Designing a minibinder against a beta-lactamase-related protein

The target was a beta-lactamase-related domain-containing protein from Pseudomonadota. Its site consisted of a strand available for backbone pairing, flanked by helices bearing both nonpolar and charged side chains. All structures and binding effects described here were inferred by computation, not observed.

Target sequence: MGAEAKATYLVRQSDGSAFAQGGFNATARDYARLGSMLANDGVVQGRQVVPRDFLLDMTDASRQPDAFRPGQMTYHGSRYYGYGFQVWLLPGQARRFVLLGIHGQAIYVDPQSRLTMVHLAVGQDASGDASGAHLGAERDALWRGVVEKFGR

Starting binder, 91 residues: MIFELDDDDDEEEVMVTFPPDGNIEIILVLQAEDKAEKKAKKAEFMEIFEEIKEKFEKKRKKSSSSDSDDEDIIRFYKVAARVFKRYAKSQ

In silico complex, binder last:
């Protein structure tokens, strides 16, 4: 892929606020690139940059101990998530997972659909574990709808 | 700052920000077989998202003016999840 392939929909501003907004959007774009790499099983621009079997070990629920599969463990009062290596596993037959940050960042990935969805939200705080769990459930519900609409 | 969507042949990035100062930023990256499918999927996502914005604004106007940013974020996700569920079922 050529360096010219990127396109930006946001309007640039001519002062220091543009740098702050640009930094926020650049971070979201970095997360989108990571999510896309994971959704393509480690392939970026035709190159295998992360071994596929390593990603399966991280993200395939069937490769995890039973106690860490969705439905078998509790996280913030819910049995919805399982846990792989540095990722949270989503229930269902397809291999779906999410990377969660402590400030409300989320990268949802569905390799079967080659689908990823990045969420950044300003205003969430780290002290909102219960509030974060409630927000997480609504965000999970949105992801389910997106997968049903655009997934395979 | 405004960033353009990646114009990769087999992928389409759709970025939306809400509300109204960009407190929530979402990027969806999805697959498309060709330019026509890219355009159709992008248009469909944008149509769904416009309905989310309309319904969110209606609920916001009916709620207390003392709502926090966190309450707005939760309200957004509740509205967005319901709208996407409806579109997914109707398709």
């Amino acid at each position: 892929m050529g360096a010219e392939a990127k396109a930006t929909y946001l309007v640039r501003q001519s002062d220091g606020s543009a740098f702050a907004q640009g930094g926020f959007n650049a971070t979201a774009r970095d997360y989108a690139r990571l999510g896309s790499m994971l959704a393509n099983d480690g392939v970026v621009q035709g190159r295998q940059v992360v071994p596929r079997d390593f990603l399966l070990d991280m993200t395939d629920a069937s490769r995890q101990p039973d106690a860490f599969r969705p439905g078998q463990m509790t996280y913030h009062g819910s049995r919805y998530y399982g846990y792989g290596f540095q990722v949270w596993l989503l229930p269902g037959q397809a291999r779906r997972f999410v990377l969660l940050g402590i400030h409300g960042q989320a990268i949802y990935v569905d390799p079967q659909s080659r689908l990823t969805m990045v969420h950044l939200a300003v205003g969430q705080d780290a002290s909102g574990d219960a509030s974060g769990a409630h927000l997480g459930a609504e965000r999970d519900a949105l992801w389910r709808g997106v997968v049903e609409k655009f997934g395979r | 700052m405004i960033f353009e969507l990646d114009d990769d042949d087999d992928e389409e990035e759709v970025m939306v920000t809400f509300p109204p100062d960009g407190n929530i930023e979402i990027i969806l990256v999805l697959q498309a077989e060709d330019k026509a499918e890219k355009k159709a999927k992008k248009a469909e996502f944008m149509e769904i998202f416009e309905e989310i914005k309309e319904k969110f604004e209606k609920k916001r106007k009916k709620s207390s003016s003392s709502d926090s940013d966190d309450e707005d974020i939760i309200r957004f996700y509740k509205v967005a999840a319901r709208v996407f569920k409806r579109y997914a079922k109707s398709q």

The binder's third strand paired with the backbone of target Thr116, Val118 and Leu120. Its first helix met target Lys149 and Phe150, while its second lay along the target helix carrying Leu135, Glu138 and Leu142.

1. Mutating binder Phe3 to Ile, Asp6 to Thr, Glu25 to Val and Lys78 to Arg was predicted to make the binder stick less tightly. Val25 kept the backbone bond to target Leu120 but no longer reached Ala28. Arg78 gained a salt bridge with target Glu138, while binder Asp10 lost one with target Arg114. No mutation could be blamed individually, and the starting design stood.

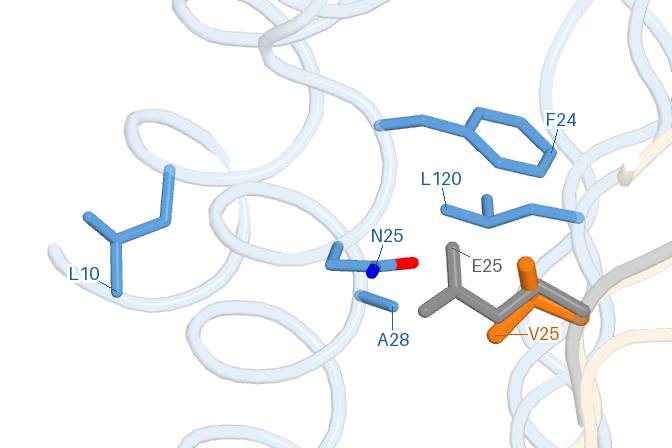
Binder Glu25 to Val near target Phe24, Ala28 and Leu120, with the old side chain gray, the new one orange and target residues blue. Here and below, any dashes link polar atoms that lie close in one sampled model; only those that persist from model to model count as bonds in the text.

2. The candidate carrying Ile27 to Tyr, Glu44 to Pro, Ile48 to Tyr and Lys78 to Arg was modelled as a severely compromised binder and was discarded. It could not be placed reliably on the target. Proline may have disrupted the first helix, or tyrosine may have crowded the space Ile27 had filled against target Ala28, Arg29 and Ala32.

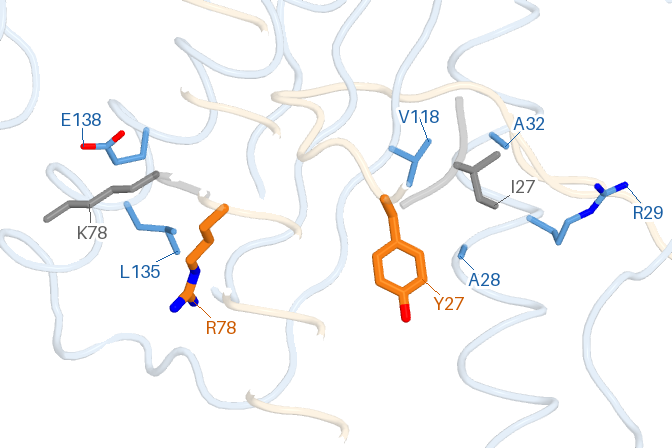
Binder Ile27 to Tyr and Lys78 to Arg, overlaid on the earlier pose, with target Ala28, Ala32 and Glu138.

3. With Ile27 mutated to Glu, the binder was expected to bind less readily, so isoleucine stayed. Glutamate kept the same target neighbours and the backbone bond to Val118, although binder Glu13 lost its salt bridge with target Arg29. Pressing a carboxylate against target Ala28 and Ala32 probably stripped it of water without adequate compensation.

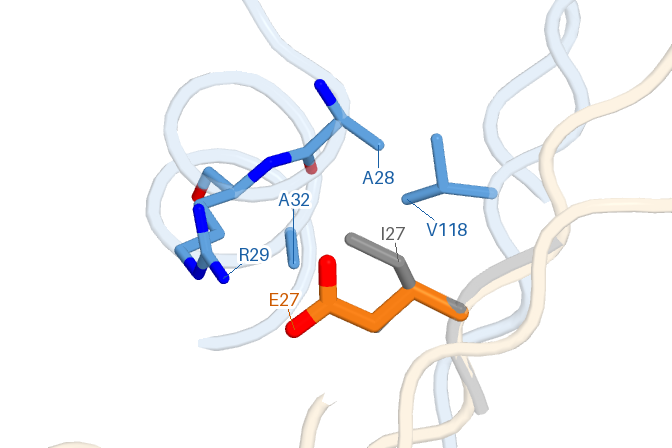
Binder Ile27 to Glu beside target Ala28, Arg29, Ala32 and Val118.

4. Changing Pro19 to Glu, Ile24 to Gln, Glu25 to Ile and Ile73 to Arg helped predicted binding. The binder shifted, and Ile25 added side-chain contact with target Asn25 and Leu120 while retaining Phe24 and Ala28. New hydrogen bonds joined Glu19 to target Asn25, Gln24 to target His119, and Arg73 to the backbone of target Val122. Fuller nonpolar burial and added polar pairing may both have contributed. With all four mutations, this became the best design so far.

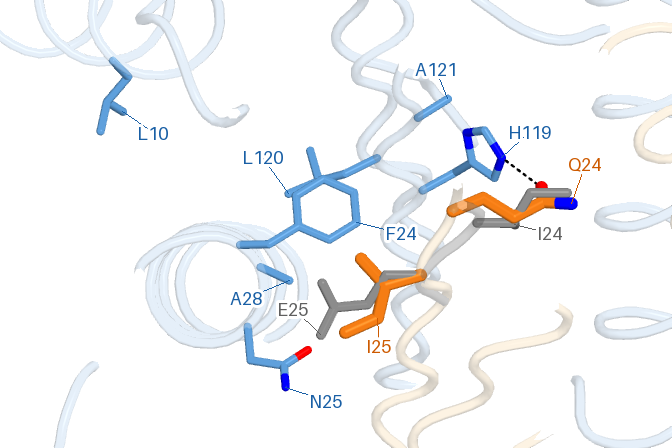
Binder Glu25 to Ile and Ile24 to Gln with target Phe24, Asn25, His119 and Leu120.

5. Mutating Glu44 to Trp, Arg73 to Phe, Tyr77 to Asp and Tyr87 to Thr left the modelled binder sticking much as before, and none was adopted. Trp44 exchanged a salt bridge with target Lys149 for added contact with Phe150. Phe73 lost the bond to target Val122, and Thr87 only grazed target Lys149, but Asp77 preserved the hydrogen bond to target His119. Gains and losses may have cancelled.

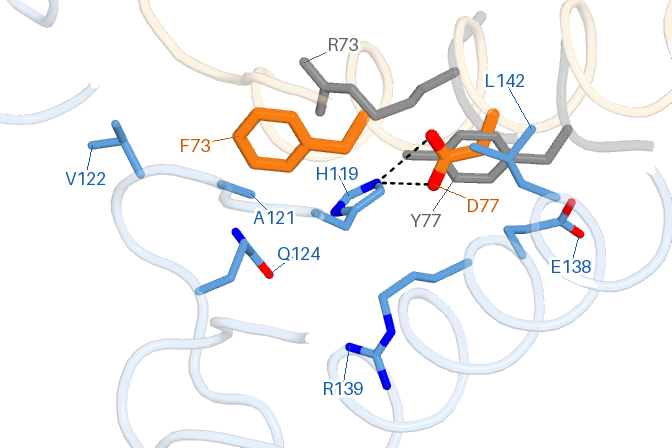
Binder Tyr77 to Asp and Arg73 to Phe with target His119, Ala121, Gln124 and Glu138.

6. The Phe45 to Ile candidate behaved as an improved binder in the prediction and became the best design so far. Both side chains rested against target Phe150. Binder Ala80 gained contact with target Leu142, while Arg73 lost its bond to target Val122. The smaller side chain perhaps let the helices settle better, though the contacts did not establish this.

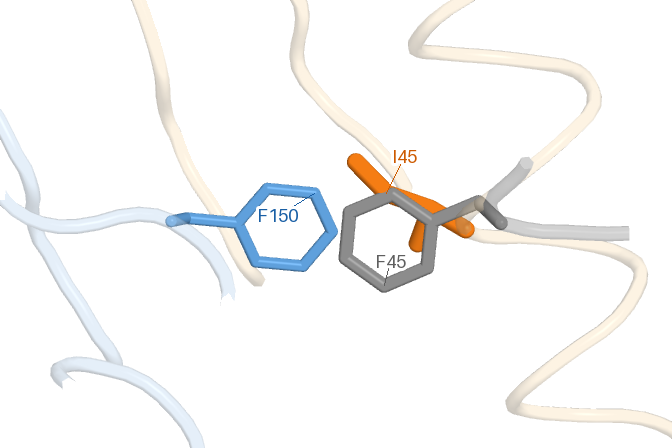
Binder Phe45 to Ile against target Phe150.

7. With Asp9 mutated to His, the binder was expected to bind as before, and the mutation was dropped. This loop position had lacked a stable partner, and histidine merely brushed target Gln45.

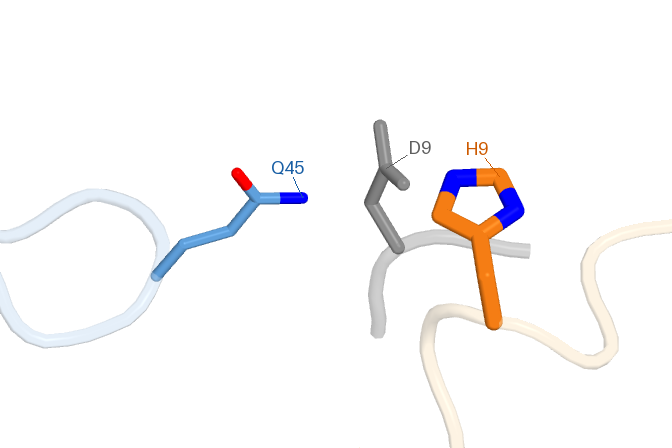
Binder Asp9 to His near target Gln45.

8. Changing Phe3 to Leu, Glu19 to Ala, Ala80 to Gly and Phe84 to Asp greatly hurt predicted binding, and the set was rejected. Phe84 had covered target Leu142, Gly145, Val146, Lys149 and Phe150, whereas aspartate left that patch as the binder moved. Gly80 met target Arg144 instead of Leu142, and Ala19 lost the bond to target Asn25. Replacing a buried ring with a charge was a plausible cause, though glycine could also have loosened the helix.

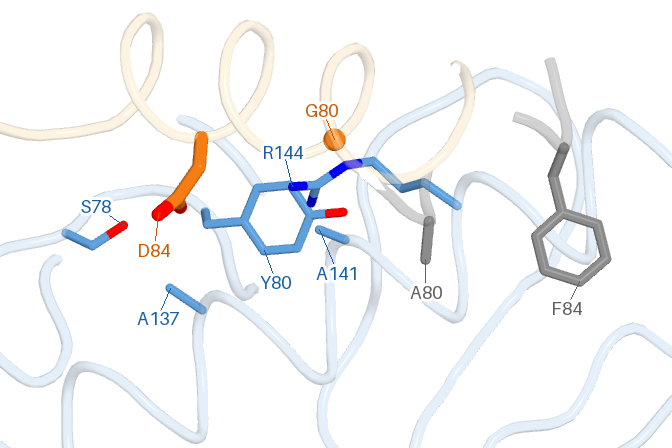
Binder Phe84 to Asp and Ala80 to Gly near target Tyr80, Ala141 and Arg144, with the old binder overlaid on the new pose.

9. Mutating Leu5 to Met, Leu28 to Phe, Ile45 to Val and Tyr87 to Phe made the modelled binder stick less tightly, and none was kept. Met5 lost leucine's contact with target Arg29. The others retained their target partners: Met117 and Val146 for Phe28, Phe150 for Val45, and Lys149 for Phe87. The contacts therefore explained little of the decline.

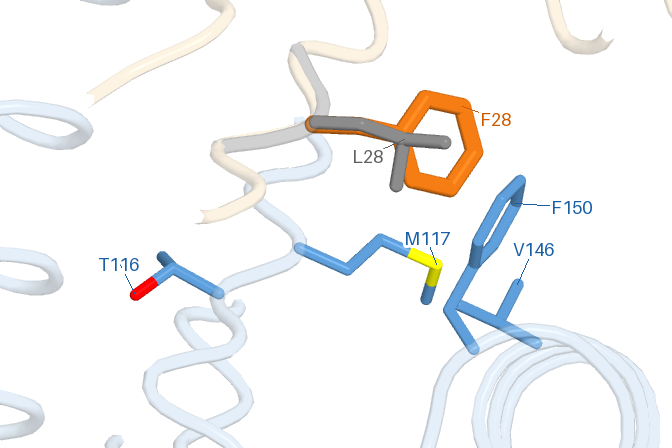
Binder Leu28 to Phe beside target Met117, Val146 and Phe150.

10. The Lys85 to Arg candidate was computed to be equivalent to the best design so far and was set aside. Contact moved from target Gly145 to Glu148, with the positive charge conserved.

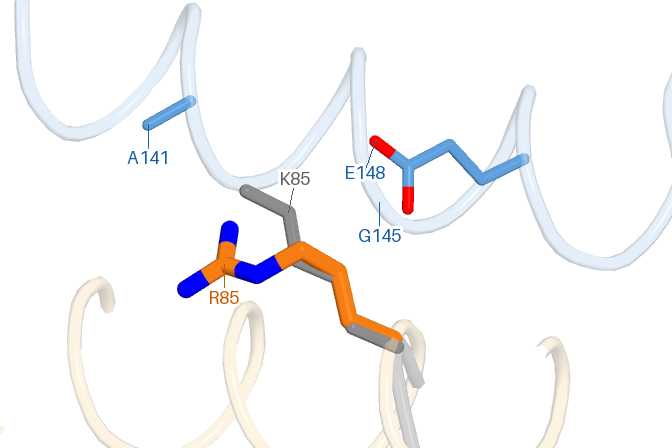
Binder Lys85 to Arg with target Ala141, Gly145 and Glu148.

11. With Asp70 mutated to Glu, the binder was predicted to bind about as readily, so aspartate remained. The longer side chain turned a glancing contact with target Ser131 into a hydrogen bond, which perhaps offered little over bonding to water.

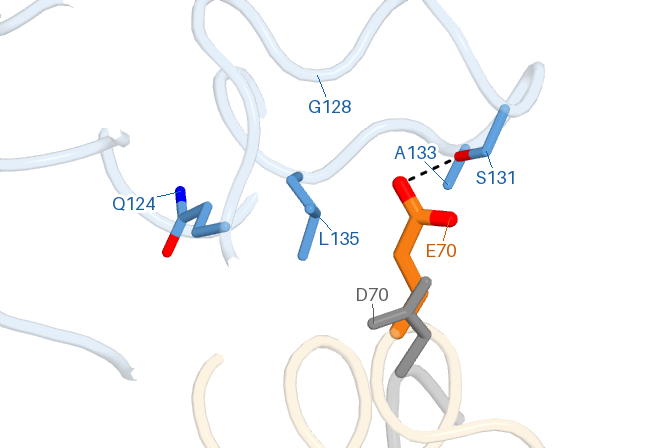
Binder Asp70 to Glu near target Ser131 and Leu135.

12. The Ile45 to Leu change was neutral for predicted binding and was not retained. Leucine also lay against target Phe150, suggesting that either aliphatic shape fitted.

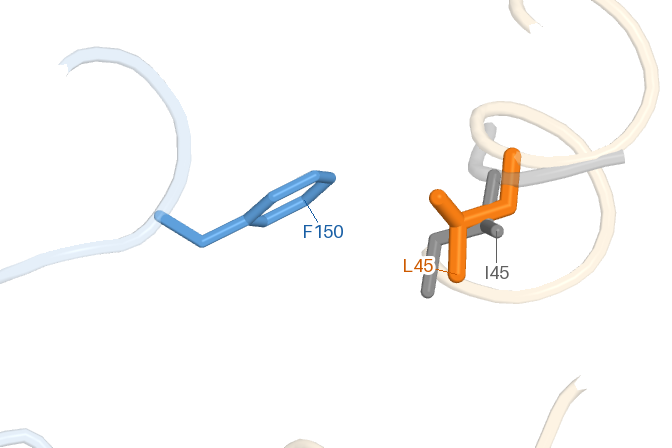
Binder Ile45 to Leu against target Phe150.

13. Mutating Asp9 to Tyr left the modelled binder sticking just as before, and aspartate stayed. Tyrosine reached target Arg33 from a previously unengaged loop position, but this peripheral contact apparently added little.

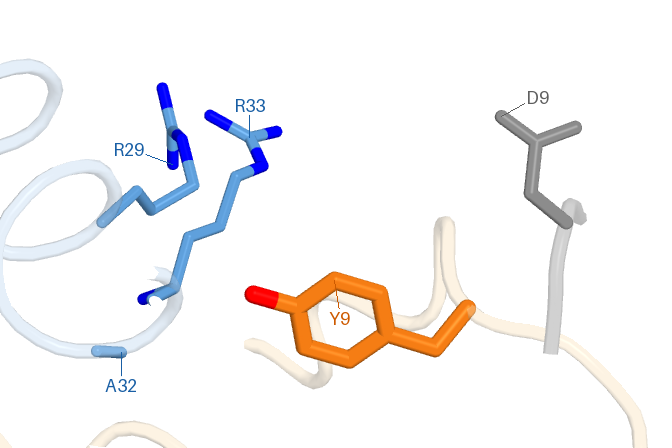
Binder Asp9 to Tyr near target Arg29, Ala32 and Arg33, with the old binder overlaid on the new pose.

14. The candidate carrying Asn23 to Ile, Gln24 to Lys, Leu30 to Lys and Tyr77 to Leu was modelled as a much poorer binder and was discarded. Lys24 took over Ile25's backbone bond to target Leu120, and binder Ile26 moved onto target Ala28 and Ala32, suggesting that the strand had slipped by one residue. Lys30 left target Leu115 and Phe150 for Ser36 and Arg114. Neither Lys24 nor Leu77 preserved a hydrogen bond to target His119.

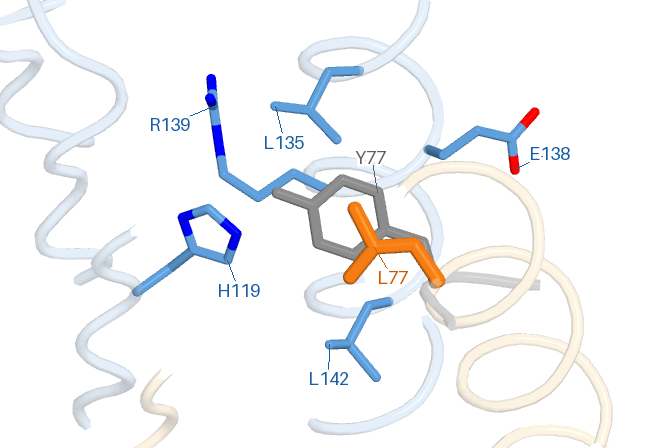
Binder Tyr77 to Leu with target His119, Leu135, Glu138 and Arg139.

15. With Gln24 mutated to Glu, Leu30 to Phe, Glu44 to Arg and Ile48 to Leu, the binder was expected to bind far less readily, and the set was dropped. Glu24 lost the hydrogen bond to target His119, and Arg44 put a like charge beside target Lys149 where a salt bridge had been. Phe30 lost contact with target Phe150, and Leu48 with target Lys149. Any of these could have contributed.

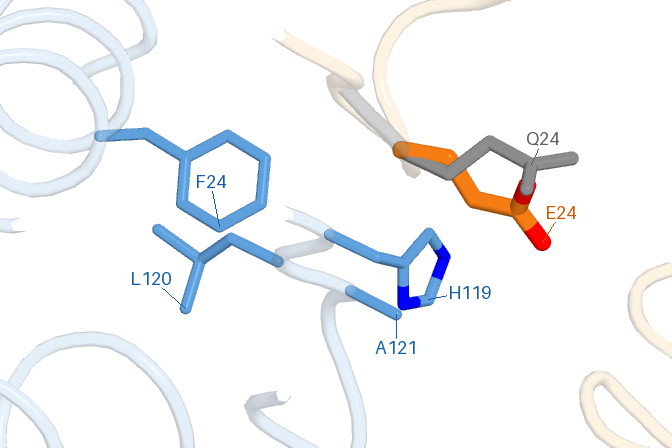
Binder Gln24 to Glu with target His119, Leu120 and Ala121.

The best design overall was candidate 6, which combined Pro19 to Glu, Ile24 to Gln, Glu25 to Ile, Phe45 to Ile and Ile73 to Arg. It was predicted to bind far better than the starting design, through a confidently modelled interface.

Final sequence: MIFELDDDDDEEEVMVTFEPDGNQIIILVLQAEDKAEKKAKKAEIMEIFEEIKEKFEKKRKKSSSSDSDDEDRIRFYKVAARVFKRYAKSQ

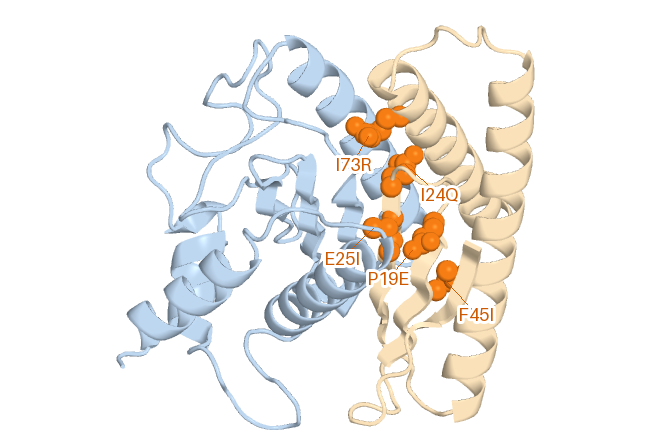
The final complex, with the target pale blue, the binder pale orange and side chains differing from the start as orange spheres.

The predictions favored a binder strand paired in register with target Thr116, Val118 and Leu120. On that strand, isoleucines at 25 and 27 covered the target helix around Ala28, and leucines at 28 and 30 faced target Met117 and Phe150. They also favored hydrogen-bonding side chains at binder positions 24 and 77 for target His119, isoleucine or leucine at 45 for target Phe150, and phenylalanine at 84 for the patch around target Leu142 and Val146. Of these preferences, only those at 27 and 45 rested on single mutations.

Predicted binding was poorer in candidates with a charge at binder position 24, 27, 30 or 84, arginine facing target Lys149, or proline or glycine introduced into the helices, although most of these changes came in combinations. Extra peripheral contacts from binder positions 9 and 70 brought no predicted gain.